Editing an antibody against a DUF4258 protein

A lysine on one of the target's helices sits among acidic side chains and a tyrosine from the antibody's light chain. It marks one end of a site that runs across several strands to a histidine on another helix. The target is a DUF4258 domain-containing protein from Sulfurovum sp., possibly a single domain of it, and the binder is an antibody Fv. Every structure and binding effect described here is computed, not measured.

Target sequence: MKFRLSSHAKDVMENRKIKENWVYEILSNPSTTLDIQENEKHLYGIINEYDNRCLKVVINPLKNLVITVYFDRKMKKKGCK

Starting design: VH: EVQLVESGAEVKKPGSSVKVSCKASGGKFSDYGITWVRQAPGQGLEWVGGFIPGFDNPNYAQKFQGRVTITADESTSTAYMELTSLTSEDTAVYYCARSDLDRIGVFYPWGQGTLVTVSS VL: DIQLTQSPSSLSASVGDRVTITCQASQDILYYLNWYQQKPGKAPNLLIYDDDELHTGVPSRFRGSGSGTDFTFTISSLQPEDIATYYCQQSLLYPPTFGQGTRLEIK

The predicted pose of the binder on its target:
């Protein structure tokens, strides 16, 4: 089951220099998952090669679609391990 | 910068329907969601529903489920909220607001509001 | 649904005063709490998002703090133009919900 990137996700990844392999690692192995609703999940993971920053990936699992991706400074203490 | 302009005020009879429009300018319309929040005279803010691109269907507050339909037309960058079976309790200002994809559920900017008055 | 309770419901204060408004959530919402200002006859306007992040162009006298269930909004030195109703709103779960509002008047 391979997730595709929305056009918005592609744009923000390019602009924020977020590597695709970081996103797919979190999709496979998130440290924390928030189940918001059936079509919306928030996945978090630490990116060791970028100062151990917490990366958030927002997905629609019903479409296997990545909606957006960004670093979440505050979530590190809440479960981004 | 994104700006939202809503349709004009409406006076409706009980049992009828209203469709409020929200025209967006600025940004890429497919890169943000539109939400709807209403405010009855002298009252607080109440979420009606909204959509975010990439999710299948709009979300609606439970009390409006079955009476509200939220749609969008990308070609005109316009969102719509239609509310049916109106009663006097639906008298309110109806706001549209942008829901940022990178801060889902944070609403900015807001439209100027559309007063809908339901009276006999 | 997540209920948000603001305190106080209304208050009057003098120009230059420090004003504090609290928002209590019925369950843990982490830091997903936003603050809006609504001046009479106008649409709400975002002041603070994600607990303590100041929205672009918002004066620095406005501040937010808290986490979990207890959140605080502060105006460090009240100005005449701050006459408004202030709302907290949670953005963790659907439906997004608002506090009942706090009406602020200048003495």
């Amino acid at each position: 089951m391979k997730f595709r990137l929305s056009s918005h996700a592609k744009d923000v990844m390019e602009n924020r220099k977020i590597k695709e392999n970081w996103v797919y690692e979190i999709l496979s192995n998130p440290s924390t998952t928030l189940d918001i609703q059936e079509n919306e999940k928030h996945l978090y993971g630490i990116i060791n090669e970028y100062d151990n920053r917490c990366l958030k990936v927002v997905i629609n699992p019903l479409k296997n679609l990545v909606i957006t991706v960004y670093f979440d400074r505050k979530m590190k203490k809440k479960g981004c391990k | 910068e994104v700006q939202l302009v809503e349709s004009g005020a409406e006076v409706k009879k009980p049992g009828s329907s209203v469709k409020v429009s929200c025209k967006a300018s600025g940004g890429k319309f497919s890169d943000y969601g539109i939400t709807w929040v209403r405010q009855a005279p002298g009252q607080g803010l109440e979420w009606v529903g909204g959509f975010i691109p990439g999710f299948d269907n709009p979300n609606y507050a439970q009390k409006f489920q079955g009476r509200v339909t939220i749609t969008a037309d990308e070609s005109t960058s316009t969102a719509y909220m239609e509310l049916t079976s109106l009663t006097s309790e639906d008298t309110a200002v109806y706001y549209c607001a942008r829901s940022d994809l990178d801060r889902i559920g944070v609403f900015y900017p807001w439209g100027q509001g559309t007063l809908v008055t339901v009276s006999s | 649904d997540i209920q948000l309770t603001q305190s106080p419901s209304s208050l009057s204060a003098s120009v230059g005063d420090r004003v504090t408004i609290t928002c209590q959530a019925s369950q843990d919402i982490l830091y997903y709490l936003n603050w809006y200002q609504q001046k009479p006859g106008k649409a709400p306007n975002l002041l603070i998002y994600d607990d303590d992040e100041l929205h672009t162009g918002v004066p620095s006298r406005f501040r937010g703090s808290g986490s979990g269930t207890d959140f605080t909004f502060t105006i460090s030195s009240l100005q005449p133009e701050d006459i408004a109703t202030y709302y907290c709103q949670q953005s963790l779960l659907y439906p997004p919900t608002f506090g009942q509002g706090t009406r602020l008047e200048i003495k």

HC and LC mark the antibody's heavy and light chains, each numbered sequentially. At the start, LC CDR2 forms salt bridges with that lysine, target Lys74, and its neighbor Arg73. HC CDR2 lies against target Asn39, Glu40, Asn60, Lys63 and Ile67, while HC CDR3 reaches target His8, Arg16, Thr68 and Tyr70. Each candidate is built on the running best and compared with it.

HC F55R+D56K, in CDR2, sharply decreases predicted affinity. HC Phe55 rests against target Asn39, Glu40, Asn60 and Ile67, and HC Asp56 pairs with target Lys63. The candidate has no reliable pose. Losing a hydrophobic ring and placing a lysine beside a lysine are both plausible costs, but this pair cannot separate them.

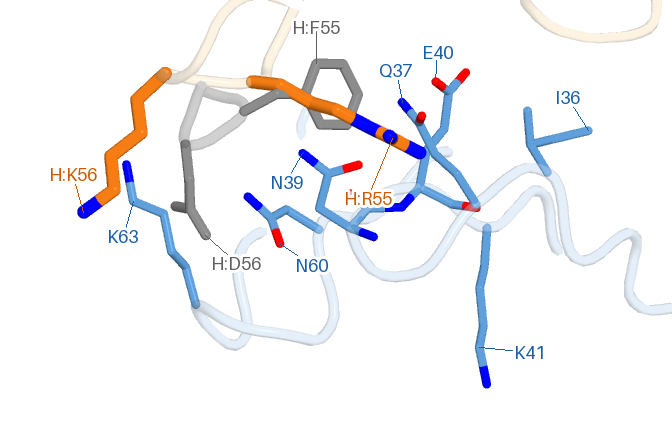
HC F55R+D56K overlaid on the earlier pose near target Glu40, Asn60 and Lys63, with old side chains gray, new ones orange and target residues blue. Only one of the repeated predictions is pictured each time, with dashes for its possible hydrogen bonds; the text goes by what most predictions agree on, which may be fewer bonds.

With HC P53D, also in CDR2, the modelled interface deteriorates badly. The proline only grazes target Ile67, and the aspartate version cannot be placed with confidence. Proline may hold the loop in shape, or a charge may be unwelcome near that nonpolar side chain.

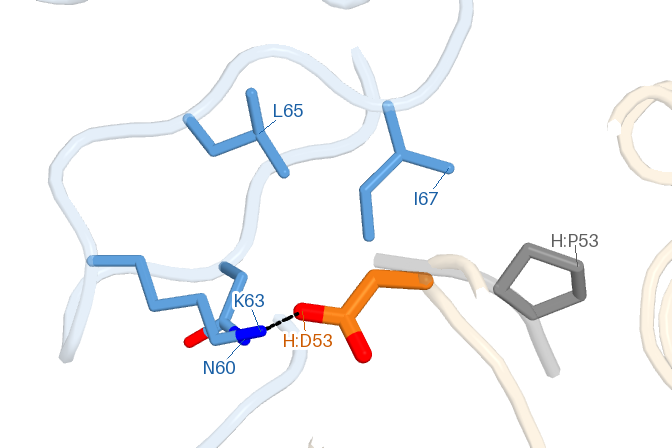
HC P53D with target Asn60, Lys63, Leu65 and Ile67.

LC Y32E+L92D brings a large decrease in predicted affinity. LC Tyr32, in CDR1, hydrogen-bonds to target Tyr44 and Lys56, while LC Leu92, in CDR3, brushes target Leu34 and Ile36. No dependable pose emerges. The acids may be poorly suited to this partly hydrophobic strand surface, though neither can be blamed individually.

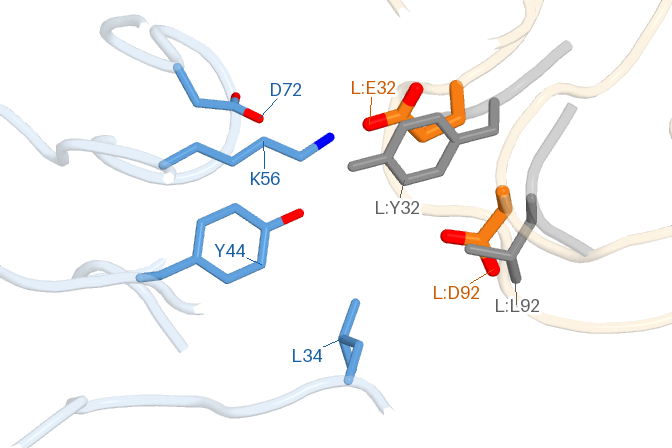
LC Y32E+L92D with target Leu34, Tyr44, Lys56 and Asp72.

HC F55D alone makes the modelled interface deteriorate severely, again leaving the pose uncertain. Aspartate removes the ring's contact with target Ile67 and would put a negative charge near target Glu40. Both charged replacements have now appeared in much weaker models, suggesting that this spot prefers a nonpolar side chain.

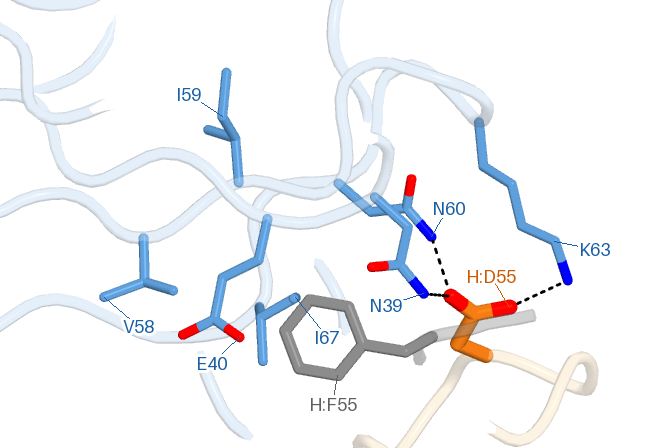
HC F55D with target Asn39, Glu40, Asn60 and Ile67.

Predicted affinity decreases with LC L92V. The shorter valine keeps a faint touch on target Ile36 but no longer reaches Leu34. LC Tyr32 gains a hydrogen bond to target Asp72, which evidently does not compensate. Even light hydrophobic contact may be worth keeping.

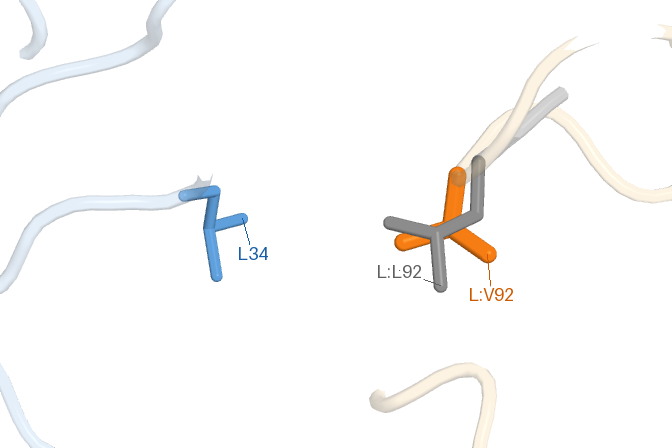
LC L92V beside target Leu34.

For LC L92Y, predicted affinity decreases steeply. Tyrosine presses on target Leu34 more firmly than leucine does, and HC Ile104 gains contact with target Glu40, but LC Tyr32 loses its bond to target Lys56. The bulky ring may disturb its neighbors. Leucine outperforms both a smaller and a larger residue, which suggests that fit matters more than added contact.

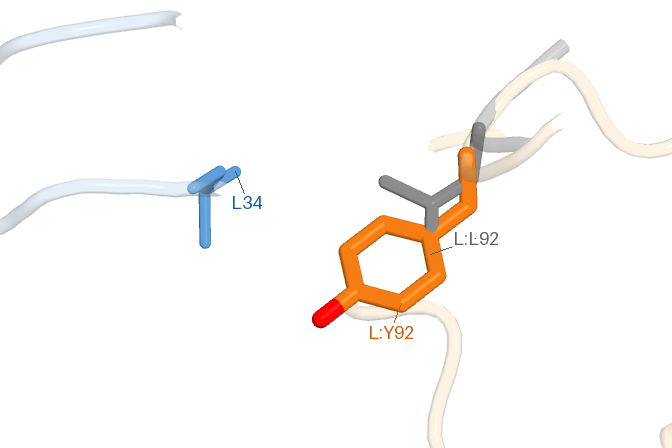
LC L92Y beside target Leu34.

The modelled interface deteriorates with HC D102Y, in CDR3. The aspartate forms a salt bridge with target Arg16, hydrogen-bonds to Thr68, and meets Tyr70 through packing and a backbone hydrogen bond. Tyrosine trades these for contact with target His8 and Val12, apparently too little in return on this design.

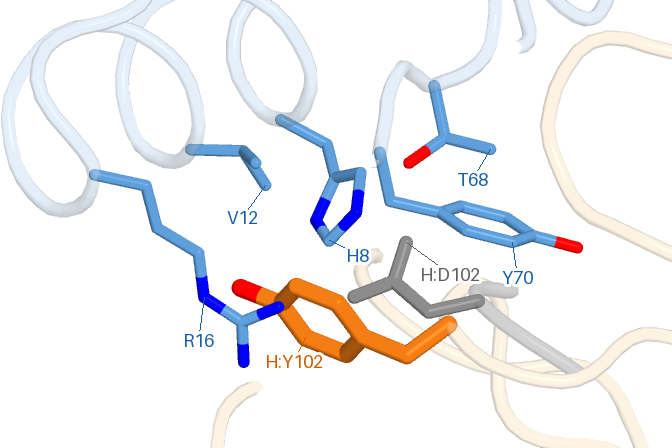
HC D102Y with target His8, Val12, Arg16, Thr68 and Tyr70.

LC L30S+Y32G, in CDR1, decreases predicted affinity. Serine exchanges leucine's contact with target Met75 for a backbone hydrogen bond with Lys78, and glycine gives up tyrosine's bonds to target Tyr44 and Lys56. LC Tyr31 picks up the bond to Tyr44, but HC Asp102 slips away from target Tyr70. Shrinking both side chains seems to rearrange the interface well beyond their own loop.

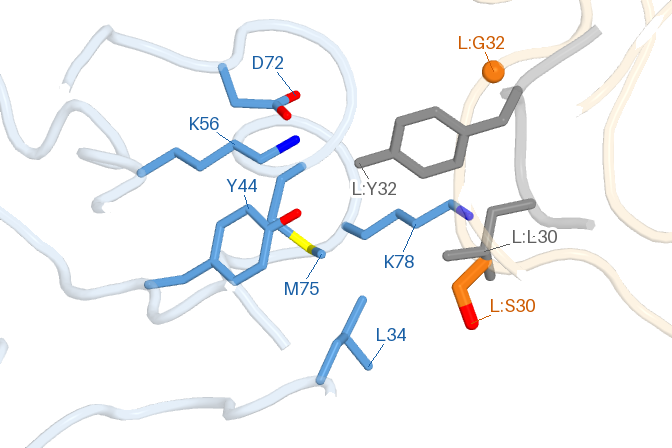
LC L30S+Y32G with target Tyr44, Lys56, Met75 and Lys78.

LC Y31K causes a large deterioration of the modelled interface. This CDR1 tyrosine hydrogen-bonds to target Asp72 and lies against Lys74 and Met75. With lysine, no trustworthy pose is found. A flexible positive side chain is probably a poor substitute for a flat ring next to target Lys74.

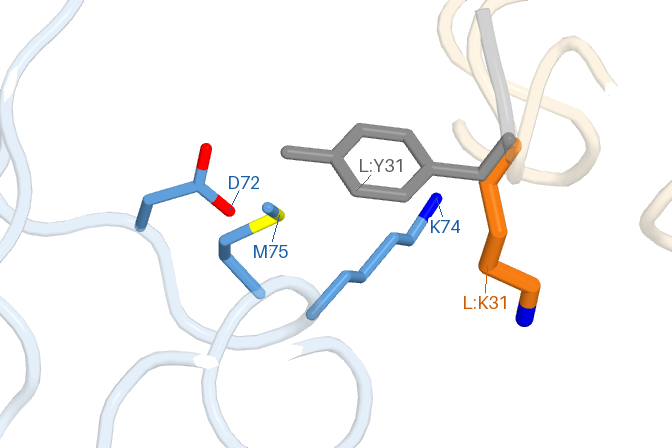
LC Y31K overlaid on the earlier pose, with target Asp72, Lys74 and Met75.

With HC F55I+LC E53D, predicted affinity increases, and the candidate becomes the running best. Isoleucine keeps the ring's contacts with target Asn39, Glu40 and Ile67, though not Asn60. The shorter acid in LC CDR2 retains the salt bridges to target Arg73 and Lys74 but stops packing against Lys74. Elsewhere, hydrogen bonds from HC Asp102 to target Tyr70 and from LC Tyr32 to target Lys56 disappear. Both edits preserve the original chemistry, but the contacts do not explain the gain, and neither edit can claim it alone.

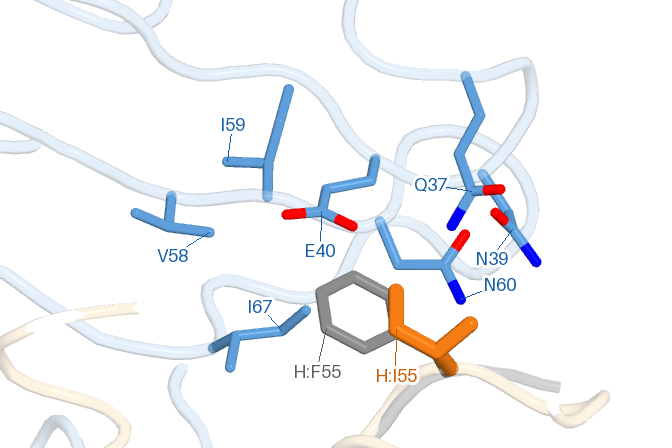
HC F55I with target Asn39, Glu40, Asn60 and Ile67.

LC D50E+Y94F decreases predicted affinity. Glutamate in CDR2 keeps the backbone hydrogen bond with target Lys74. Phenylalanine in CDR3 still touches target Gln37 but loses tyrosine's contact with Ile36 and Glu40, including the hydrogen bond to Glu40. HC Ile104 also shifts from target Val58 to His42. The missing hydroxyl is a likely cause, although it is not tested separately.

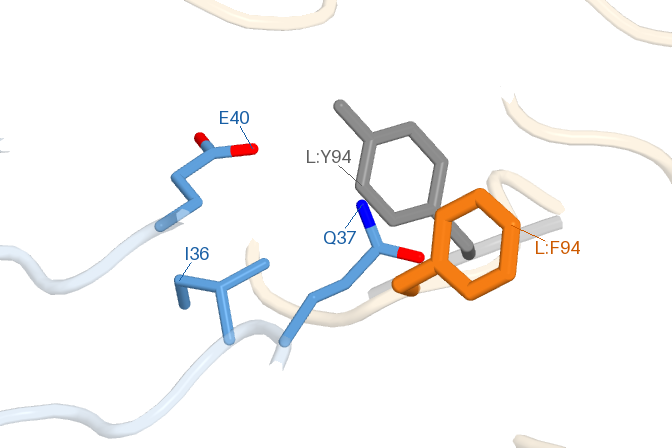
LC Y94F with target Ile36, Gln37 and Glu40.

Under HC D56M, the modelled interface deteriorates. Methionine still lies along target Lys63 but cannot form aspartate's salt bridge, and small gains elsewhere do not make up for it. Together with the earlier charge reversal, this suggests that the negative charge matters here.

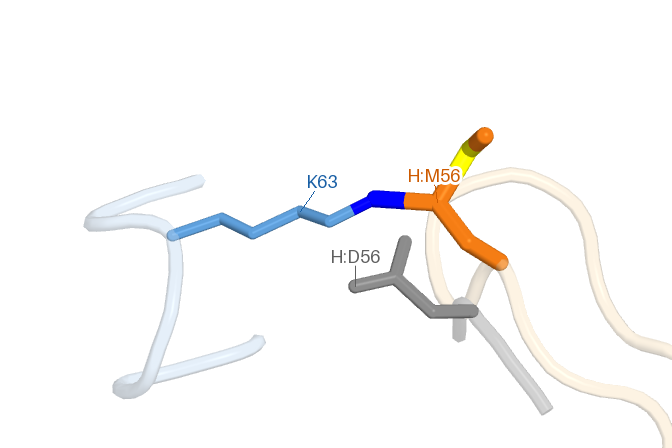
HC D56M beside target Lys63.

LC Y31K, now made on the updated running best, decreases predicted affinity. This time there is a pose to inspect: lysine keeps contact with target Lys74 but loses Met75 and the hydrogen bond to Asp72, which LC Tyr32 takes up. On both backgrounds the models prefer tyrosine, plausibly because it offers packing and hydrogen bonding without a positive charge.

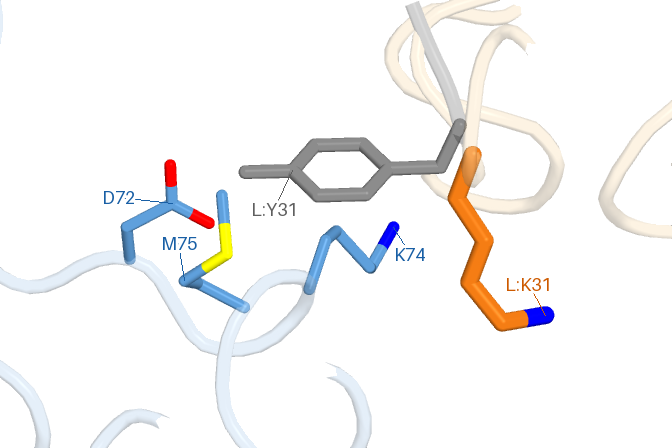
LC Y31K with target Asp72, Lys74 and Met75.

Predicted affinity decreases with HC N59Y, in CDR2. Asparagine only skims target Gln37, whereas tyrosine rests against it and hydrogen-bonds to Asn39 and Glu40. These additions do not account for the result, and they show why a richer set of contacts is no guarantee of a better model.

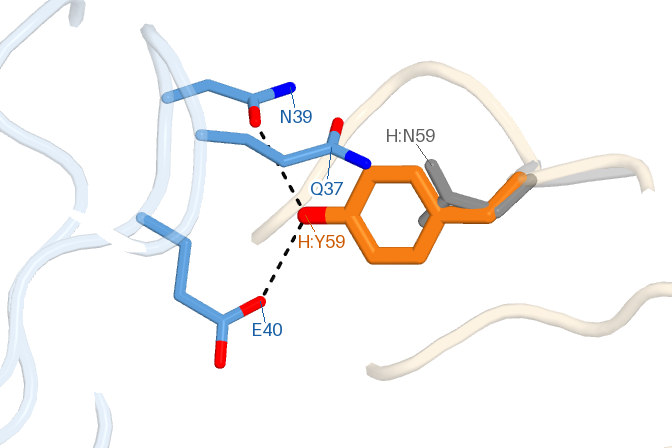
HC N59Y with target Gln37, Asn39 and Glu40.

LC P96R, in CDR3, improves the modelled interface and joins the running best. Neither proline nor arginine makes lasting contact with the target. The effect may be indirect, through loop shape or the pairing of the antibody's chains, but the contacts offer no explanation.

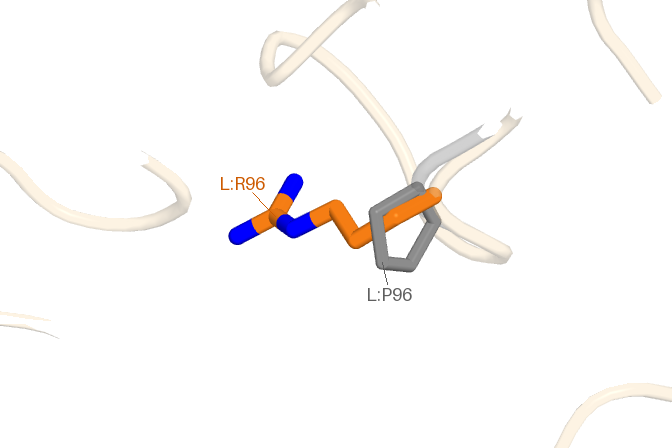
LC P96R, with no target residue close enough to draw.

HC N57D leaves predicted affinity essentially unchanged and is not kept. This CDR2 asparagine has no stable contact, and aspartate merely brushes target Asn39. A charge at the rim with no partner seems to matter little.

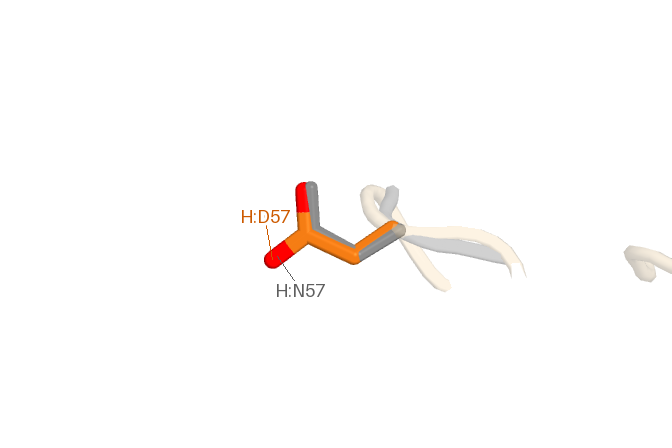
HC N57D, with no target residue near enough to show.

HC I104W, in CDR3, increases predicted affinity and is carried forward. Isoleucine leans on target Val58. Tryptophan keeps that contact and spreads over target Glu40, His42, Ile67 and Thr68, with hydrogen bonds to Glu40 and His42 and a backbone hydrogen bond with Tyr70. Its broad ring and polar NH appear well matched to this mixed strand surface. LC Asp52 also gains a salt bridge to target Arg73. The gain comes despite HC Leu101 leaving target Ile67 and Thr68, and HC Asp102 losing its salt bridge to target Arg16.

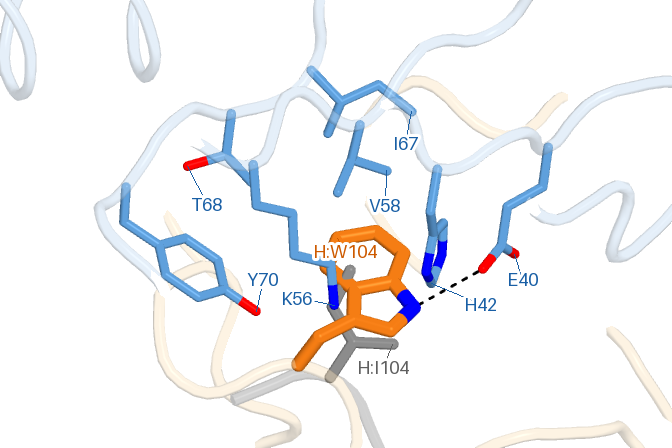
HC I104W with target Glu40, His42, Val58, Ile67, Thr68 and Tyr70.

With HC D102M, the modelled interface holds about level, and the running best stays as it is. Aspartate's hydrogen bonds to target His8 and Thr68 give way to methionine's packing against His8, Val12 and Tyr70, while HC Leu101 gains a backbone hydrogen bond with Thr68. Tyrosine fared worse here earlier, perhaps because it is more rigid, or because the aspartate then had a salt bridge to lose.

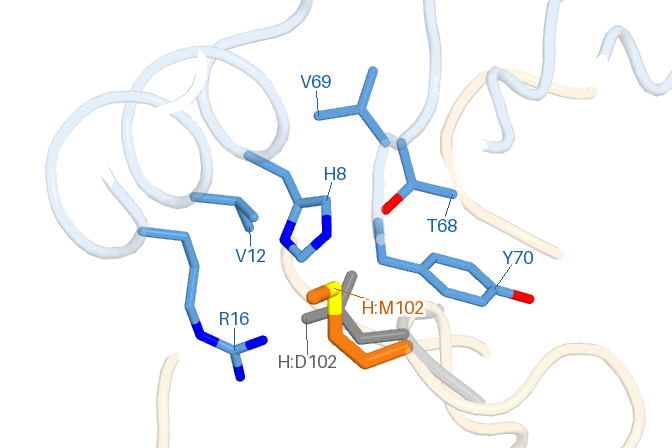
HC D102M with target His8, Val12, Thr68 and Tyr70.

The best design overall carries HC F55I+I104W and LC E53D+P96R. Its modelled interface is confidently placed, and its predicted affinity is far higher than at the start.

Final design: VH: EVQLVESGAEVKKPGSSVKVSCKASGGKFSDYGITWVRQAPGQGLEWVGGFIPGIDNPNYAQKFQGRVTITADESTSTAYMELTSLTSEDTAVYYCARSDLDRWGVFYPWGQGTLVTVSS VL: DIQLTQSPSSLSASVGDRVTITCQASQDILYYLNWYQQKPGKAPNLLIYDDDDLHTGVPSRFRGSGSGTDFTFTISSLQPEDIATYYCQQSLLYPRTFGQGTRLEIK

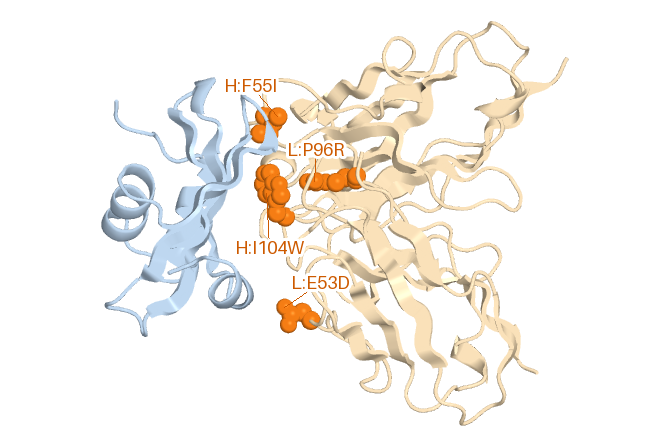
The whole final complex, with the target pale blue, the binder pale orange and side chains that differ from the start as orange spheres.

Against this target, the predictions favor a large aromatic side chain at HC position 104, covering the strands around target His42, Val58 and Ile67 and hydrogen-bonding to Glu40 and His42. Nearby they favor a nonpolar residue at HC position 55. Acids suit the basic edges of the site, with HC Asp56 facing target Lys63 and LC Asp52 and Asp53 facing target Arg73 and Lys74. Tyrosines at LC positions 31, 32 and 94 supply packing or hydrogen bonds around target Lys74, Tyr44 and Glu40, respectively, although only the first is tested on its own. Leucine is the preferred fit at LC position 92, arginine helps at LC position 96 for reasons that remain unclear, and HC position 102 accepts aspartate or methionine once the tryptophan is present.

The predictions disfavor charge at HC position 55, aspartate in place of HC Pro53, loss of the acid opposite target Lys63, and lysine at LC position 31. They also disfavor tyrosine at HC positions 59 and 102 and LC position 92, where the ring makes new contacts yet the modelled interface deteriorates.